User: The target is the bacterial putative septation protein SpoVG: MEVTEVRVFTVEEEKLKAYVTIIFDDCFVIRDLKVINGKTGLFVAMPSRKRKDGRFKDLAHPLDNETRKRIEDKVIEEYNKEILRKEVHNVKTDR

The starting nanobody, numbered sequentially along its chain, is: EVQLVESGGGLVQPGGSLRLSCAASGFTFGGTLTIGWVRRAPGKGEELVAYIFISSGSTWYADSVKGRFTISADISKNTAYLQMNSLRVEDTAVYYCARLPSISPSDVGRVYWGQGTLVTVSS

Co-folded model of the target and the binder:
Amino acid sequence: MEVTEVRVFTVEEEKLKAYVTIIFDDCFVIRDLKVINGKTGLFVAMPSRKRKDGRFKDLAHPLDNETRKRIEDKVIEEYNKEILRKEVHNVKTDR
Amino acid sequence: EVQLVESGGGLVQPGGSLRLSCAASGFTFGGTLTIGWVRRAPGKGEELVAYIFISSGSTWYADSVKGRFTISADISKNTAYLQMNSLRVEDTAVYYCARLPSISPSDVGRVYWGQGTLVTVSS
């Protein structure tokens, strides 16, 4: 099961930096992941639901640390590329 | 303080090679950092040339340089490199090293730039 596409929609907020959609094997989609600016930097939050007791439960999540790292790396790499692309574009258009 | 210092630019003939370096200080290469190269040619806009995502070693190249340029990083030396082979006159530009985004909360969403190094490809 391989990540075949990552879609990043950046937002202008201090903590929430992006909404993310991941496509696996060109045939399965997970929506509503997020890039979050945490205390030690960026991390990727899985889609989750608030339970009646106030706790959050992930609707989808990796089962091991290797898979979590692989997904997070691909998401953050795409986020970084999008920020670079916007920075180059903004210099072109805002000058 | 975060700094990026480029070096290795100069005058070279078409078909020649140069290796650019980007030495970092004020932070350590690691984690989810991306180090990239952007170039600005006279009379043209900026172009993202290449990047390396430090955590995985994943690289990307613009179509204009693919197969000729190679980006790499030496984490022990806190330095990134751009090996430029088979240089063409249209590669003439000021080359800037960029870092983004950091794992530091104060740096997230910021692009840190070096001063640039001039590459001139001319007969």
């Amino acid at each position: 099961m391989e990540v075949t596409e990552v879609r990043v929609f950046t937002v202008e907020e201090e903590k929430l930096k992006a909404y993310v959609t991941i496509i696996f094997d060109d045939c399965f989609v997970i929506r509503d992941l997020k890039v979050i600016n945490g205390k030690t930097g960026l991390f990727v939050a899985m889609p989750s639901r608030k339970r009646k007791d106030g706790r959050f439960k992930d609707l989808a999540h990796p089962l091991d640390n290797e898979t979590r790292k692989r997904i997070e790396d691909k998401v953050i790499e795409e986020y970084n590329k999008e920020i670079l692309r916007k920075e180059v574009h903004n210099v072109k258009t805002d000058r | 303080e975060v700094q990026l210092v480029e070096s290795g630019g100069g005058l070279v003939q078409p078909g020649g090679s140069l290796r650019l370096s980007c030495a970092a200080s004020g932070f350590t290469f690691g984690g989810t950092l991306t180090i990239g190269w952007v170039r600005r040619a006279p009379g043209k806009g900026e172009e993202l040339v290449a990047y390396i995502f430090i955590s995985s070693g994943s690289t990307w190249y613009a179509d204009s340089v693919k197969g000729r340029f190679t980006i790499s990083a030496d984490i022990s030396k806190n330095t990134a490199y751009l090996q430029m082979n088979s240089l063409r006159v249209e590669d003439t530009a000021v080359y800037y090293c960029a870092r983004l985004p950091s794992i530091s909360p104060s740096d997230v969403g910021r692009v840190y730039w070096g001063q640039g190094t001039l590459v001139t490809v001319s007969s």

Reply: All structures and binding outcomes here are computational estimates, and none has been measured.

User: In the first round, is binding impaired by F53P?

Reply: Yes, it is predicted to be severely impaired. F53 in CDR2 rests against the target's helical residues D73, I76 and E77, whereas the proline variant has no reliable modelled placement. Proline probably cannot cover that surface and may distort the loop. The starting design remains the parent sequence.

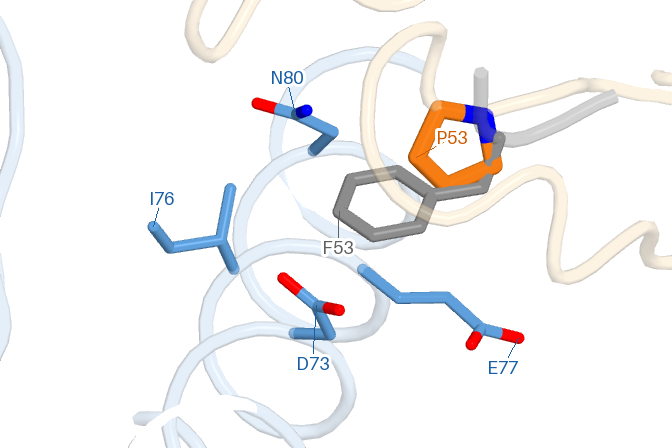
F53P is shown near target D73, I76, E77 and N80, with the old side chain gray, the new one orange and target residues blue. Dashes in these pictures mark polar contacts in a single prediction; the text goes by what most predictions agree on, which may be fewer bonds.

User: In what direction, if any, would S56K move binding?

Reply: Downward, in the prediction. S56 in CDR2 only grazes the target's D73 and E77. Lysine might seem suited to those acids, but the variant's placement is uncertain, so contacts cannot explain the loss. S56 stays.

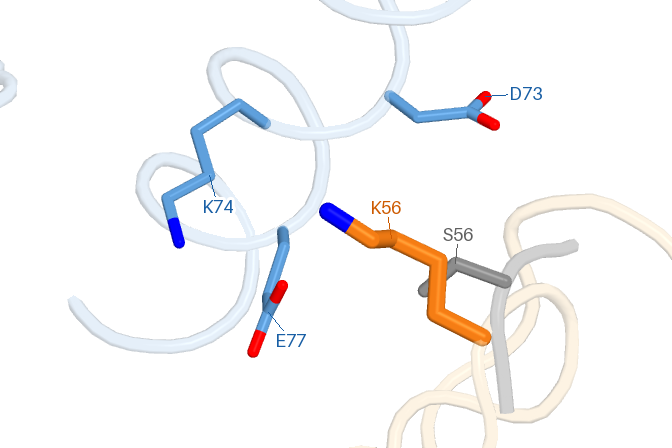
S56K is shown beside target D73, K74 and E77.

User: Is the P105S variant going to bind the target worse?

Reply: Yes, worse, as modelled. P105 in CDR3 leans on target K39 and makes a backbone hydrogen bond to target N37. Serine yields no dependable pose, perhaps because it offers less packing surface, and is not kept.

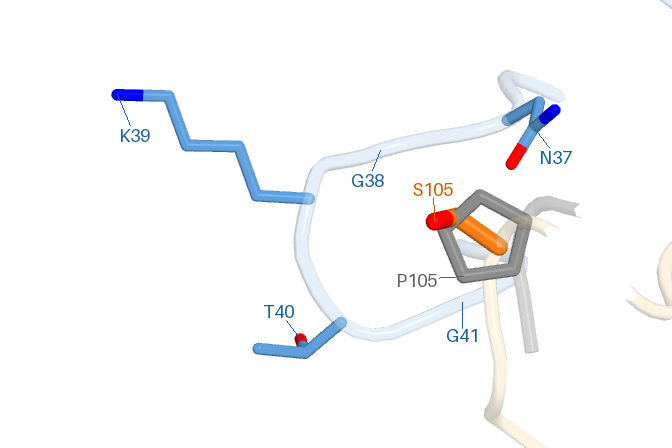
P105S is shown alongside target N37 through G41.

User: Which direction does binding move with P101G?

Reply: Upward, by prediction. Both residues at this CDR3 position merely brush target N80, so contacts don't explain the gain; glycine may let the loop settle more comfortably. P101G joins the parent sequence.

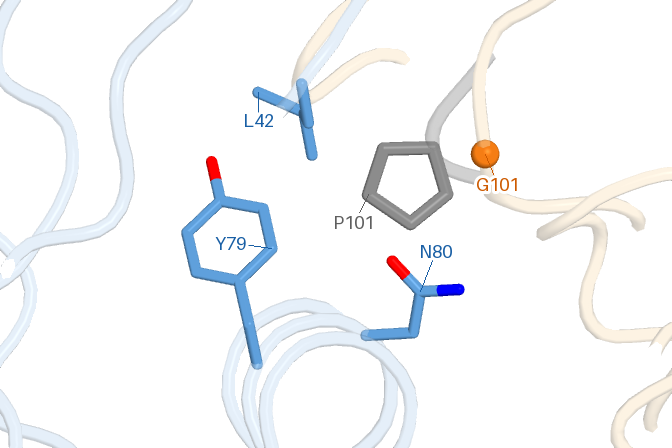
P101G is shown with target L42, Y79 and N80.

User: With V108W, does the binder become less sticky toward the target?

Reply: Yes, it is expected to be less sticky. V108 in CDR3 nestles against target K17, N37 and L42, while tryptophan keeps only N37. The binder also loses L48's contact with target L84 and P105's hydrogen bond to target N37, suggesting that the bulky ring shifts the fit. Valine stays.

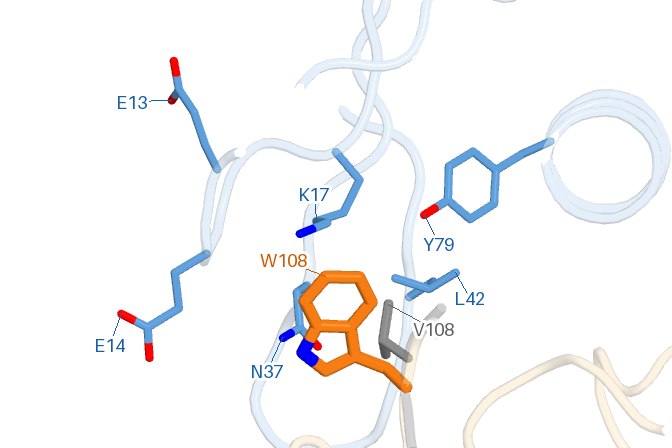
V108W is shown among target E13, E14, K17, N37, L42 and Y79.

User: Is binding impaired by F53R together with P105N?

Reply: Yes, predicted binding is greatly impaired, and the pair is dropped. It replaces both the ring lying on the target helix and the proline against target K39, and no trustworthy complex emerges. This round cannot apportion the loss between them.

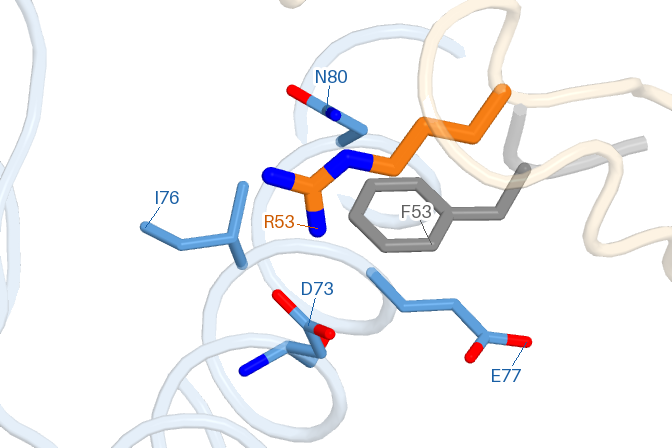
F53R is shown with target D73, I76, E77 and N80.

User: In what direction, if any, would P105Y move binding?

Reply: No direction; computed binding stays about level. Tyrosine keeps the backbone hydrogen bond to target N37, trades packing on target K39 for E14 and N37, and hydrogen-bonds to E14. These contacts may compensate in a way serine cannot. The parent sequence keeps P105.

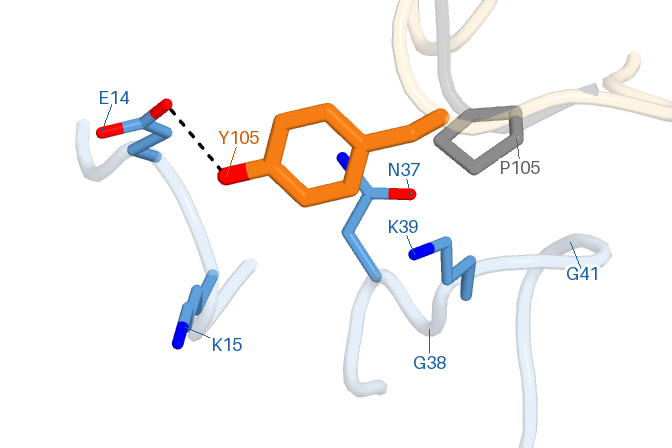
P105Y is shown near target E14, N37 and K39.

User: Is the variant with L33W and S58K going to bind worse?

Reply: Yes, far worse, by prediction. L33 in CDR1 hardly reaches target N80, while S58 in CDR2 hydrogen-bonds to target E77. With both enlarged, the binder cannot be placed reliably. Either substitution could be responsible, and neither is kept.

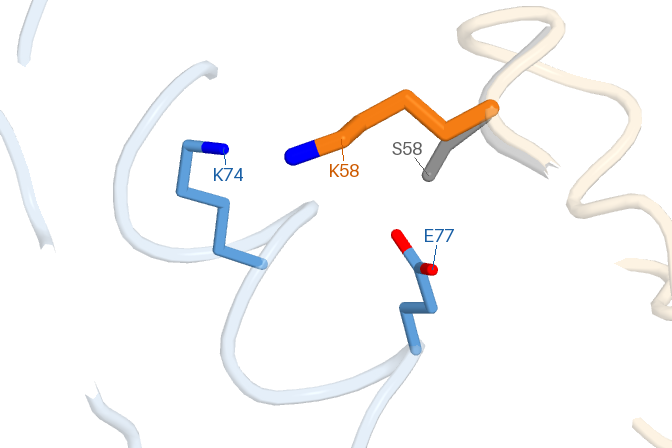
S58K is shown near target K74 and E77, with the variant overlaid on the parent's pose.

User: Which direction does binding move with G101L?

Reply: Downward, as computed. Glycine's faint contact with target N80 gives way to no consistent contact for leucine, although binder S102 now meets target L42. Since glycine also outranks proline, small size or flexibility probably matters here. G101 stays.

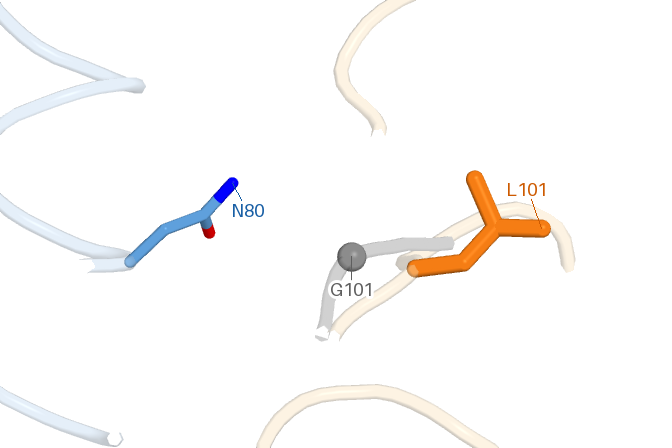
G101L is shown beside target N80.

User: With S55G and G109N, does the binder become less sticky?

Reply: Yes, much less sticky in the prediction. S55 in CDR2 hydrogen-bonds to target K69 and D73, and G109 in CDR3 skims target Y79 and I83. The variant's pose is unresolved; the missing hydroxyl, crowding by asparagine or both could be the cause. The parent sequence stands.

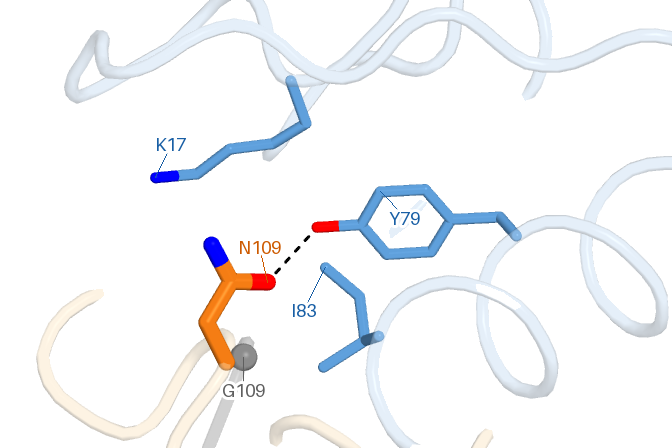
G109N is shown with target K17, Y79 and I83.

User: Is binding impaired by F53H?

Reply: Yes, modelled binding falls sharply, and no convincing pose remains. Histidine is aromatic but smaller and more polar than phenylalanine, so it probably makes a poorer partner for target I76 and the carbon portions of D73 and E77. F53 stays.

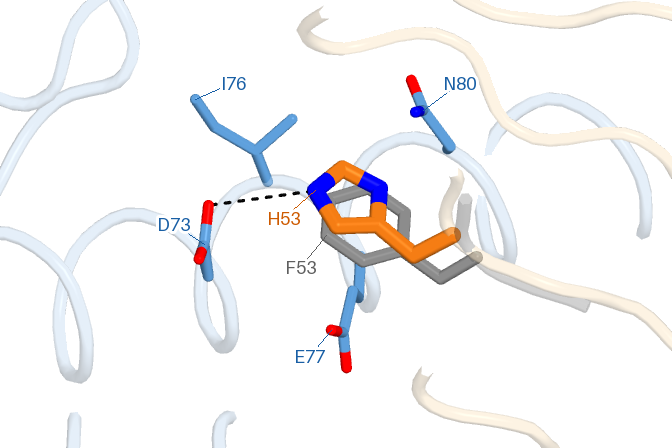
F53H is shown near target D73, I76, E77 and N80.

User: In what direction, if any, would T32R plus V108E move binding?

Reply: Upward, according to the prediction. In CDR1, R32 retains threonine's packing on target I76 and backbone hydrogen bond to N80, and adds salt bridges to target E72 and D73. E108 retains valine's contacts with target K17, N37 and L42, and adds a hydrogen bond to Y79. Both add polar partners without giving up packing, though this round isolates neither. Both enter the parent sequence.

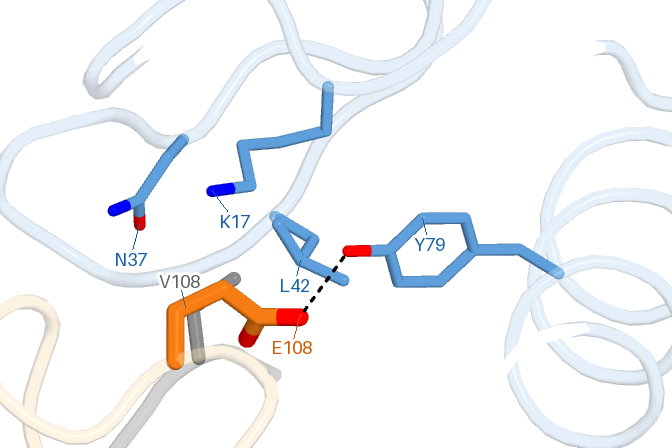
V108E is shown among target K17, N37, L42 and Y79.

User: Is the variant with T34Q and Y51N going to bind worse?

Reply: Yes, it is expected to bind far worse. T34 in CDR1 touches and hydrogen-bonds to target N80; Y51 in CDR2 lies against target E77 and K81 and hydrogen-bonds to E77. The variant has no credible pose. Lengthening one side chain and shortening the other may misplace their polar groups, but the effects cannot be separated. Neither is kept.

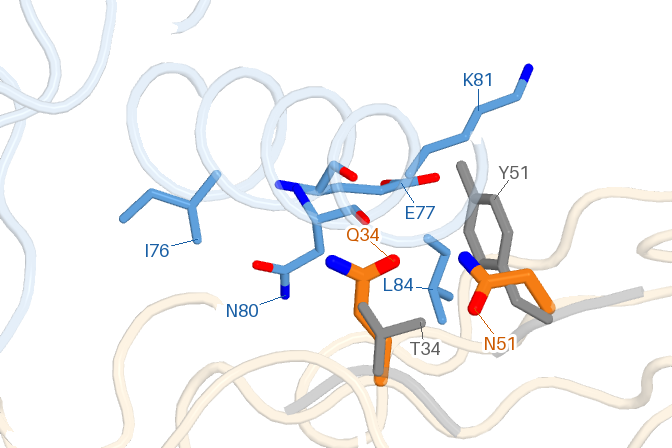
T34Q and Y51N are shown near target E77, N80 and K81, with the variant overlaid on the parent's pose.

User: Which direction does binding move with F53L?

Reply: Steeply downward, as modelled. Leucine is hydrophobic, yet like proline and histidine it leaves the placement uncertain. The target patch of D73, I76 and E77 seems to need a broad, flat, nonpolar ring, and F53 is retained.

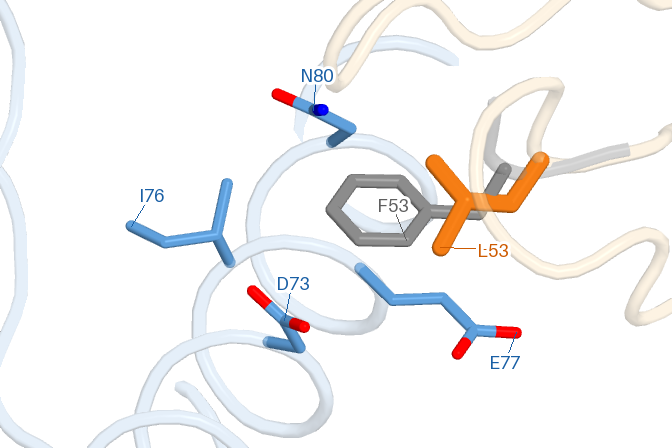
F53L is shown beside target D73, I76, E77 and N80.

User: With E108P, does the binder become less sticky?

Reply: No, it is predicted to be about equally sticky. Proline still meets target N37 and L42, but gives up K17 and the hydrogen bond to Y79. Those contacts thus look dispensable, hinting that T32R may supply much of the earlier paired gain. The parent sequence keeps E108.

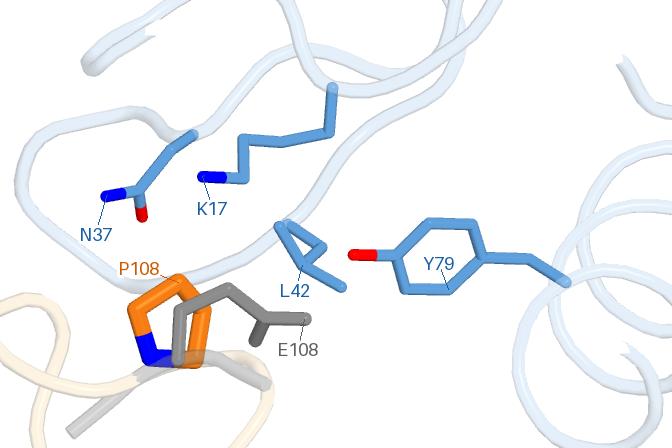
E108P is shown with target K17, N37, L42 and Y79.

User: Is binding impaired by L33T?

Reply: Yes, heavily impaired in the prediction, with no reliable pose. L33's glancing contact with target N80 doesn't explain so large a loss. Leucine may instead support CDR1, positioning its neighbours R32 and T34. L33 stays.

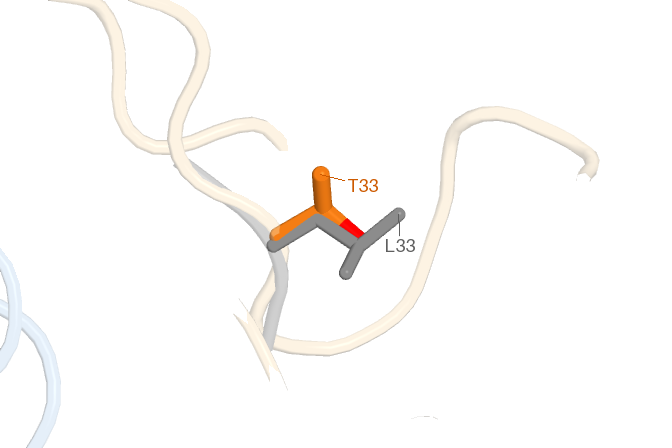
L33T is shown with no target residue close enough to draw.

User: In what direction, if any, would L100V move binding?

Reply: Upward, as computed. Valine in CDR3 touches target N80, I83 and L84, just as leucine does. Meanwhile, binder W113 gains contact with target L84 and binder V111 loses it, so the shorter side chain may allow a snugger fit on the helix. L100V is carried forward.

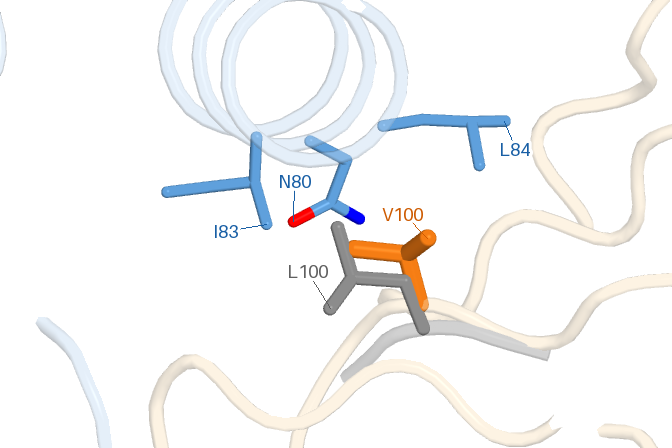
L100V is shown against target N80, I83 and L84.

User: Which design ranks highest overall?

Reply: The one carrying T32R, L100V, P101G and V108E, which is predicted to bind far better than the start and has a confidently modelled interface: EVQLVESGGGLVQPGGSLRLSCAASGFTFGGRLTIGWVRRAPGKGEELVAYIFISSGSTWYADSVKGRFTISADISKNTAYLQMNSLRVEDTAVYYCARVGSISPSDEGRVYWGQGTLVTVSS

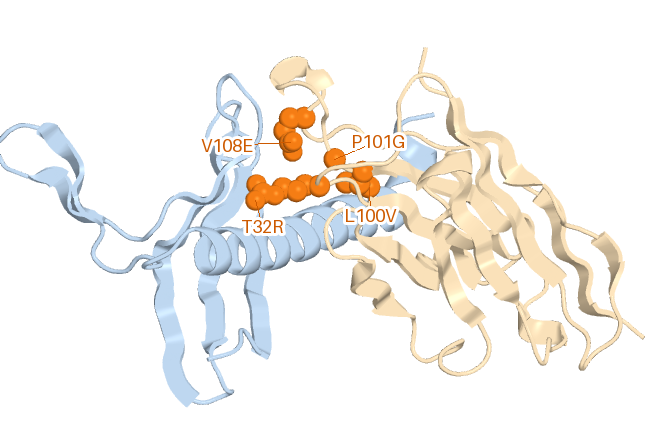
The final complex is shown with the target pale blue, the binder pale orange and side chains that differ from the start as orange spheres.

User: What does this target want from a binder?

Reply: The predictions favor covering its helical surface from K69 to V91. At the acidic end, they favor the binder's F53 ring on target I76 and a positive R32 beside target E72 and D73. Binder T34, Y51, S55 and S58 supply hydrogen bonds, though these positions are varied only in pairs.

Farther along, they favor nonpolar packing: the binder's compact V100 on target I83 and L84, with framework V38, L48 and W113 around target L84, V88 and V91. In CDR3, glycine is preferred at 101, proline or tyrosine suits 105, and 108 accepts modest side chains that reach target N37 and L42.

They argue against replacing binder F53 or L33, and against lysine at 56, leucine at 101, serine at 105 and tryptophan at 108.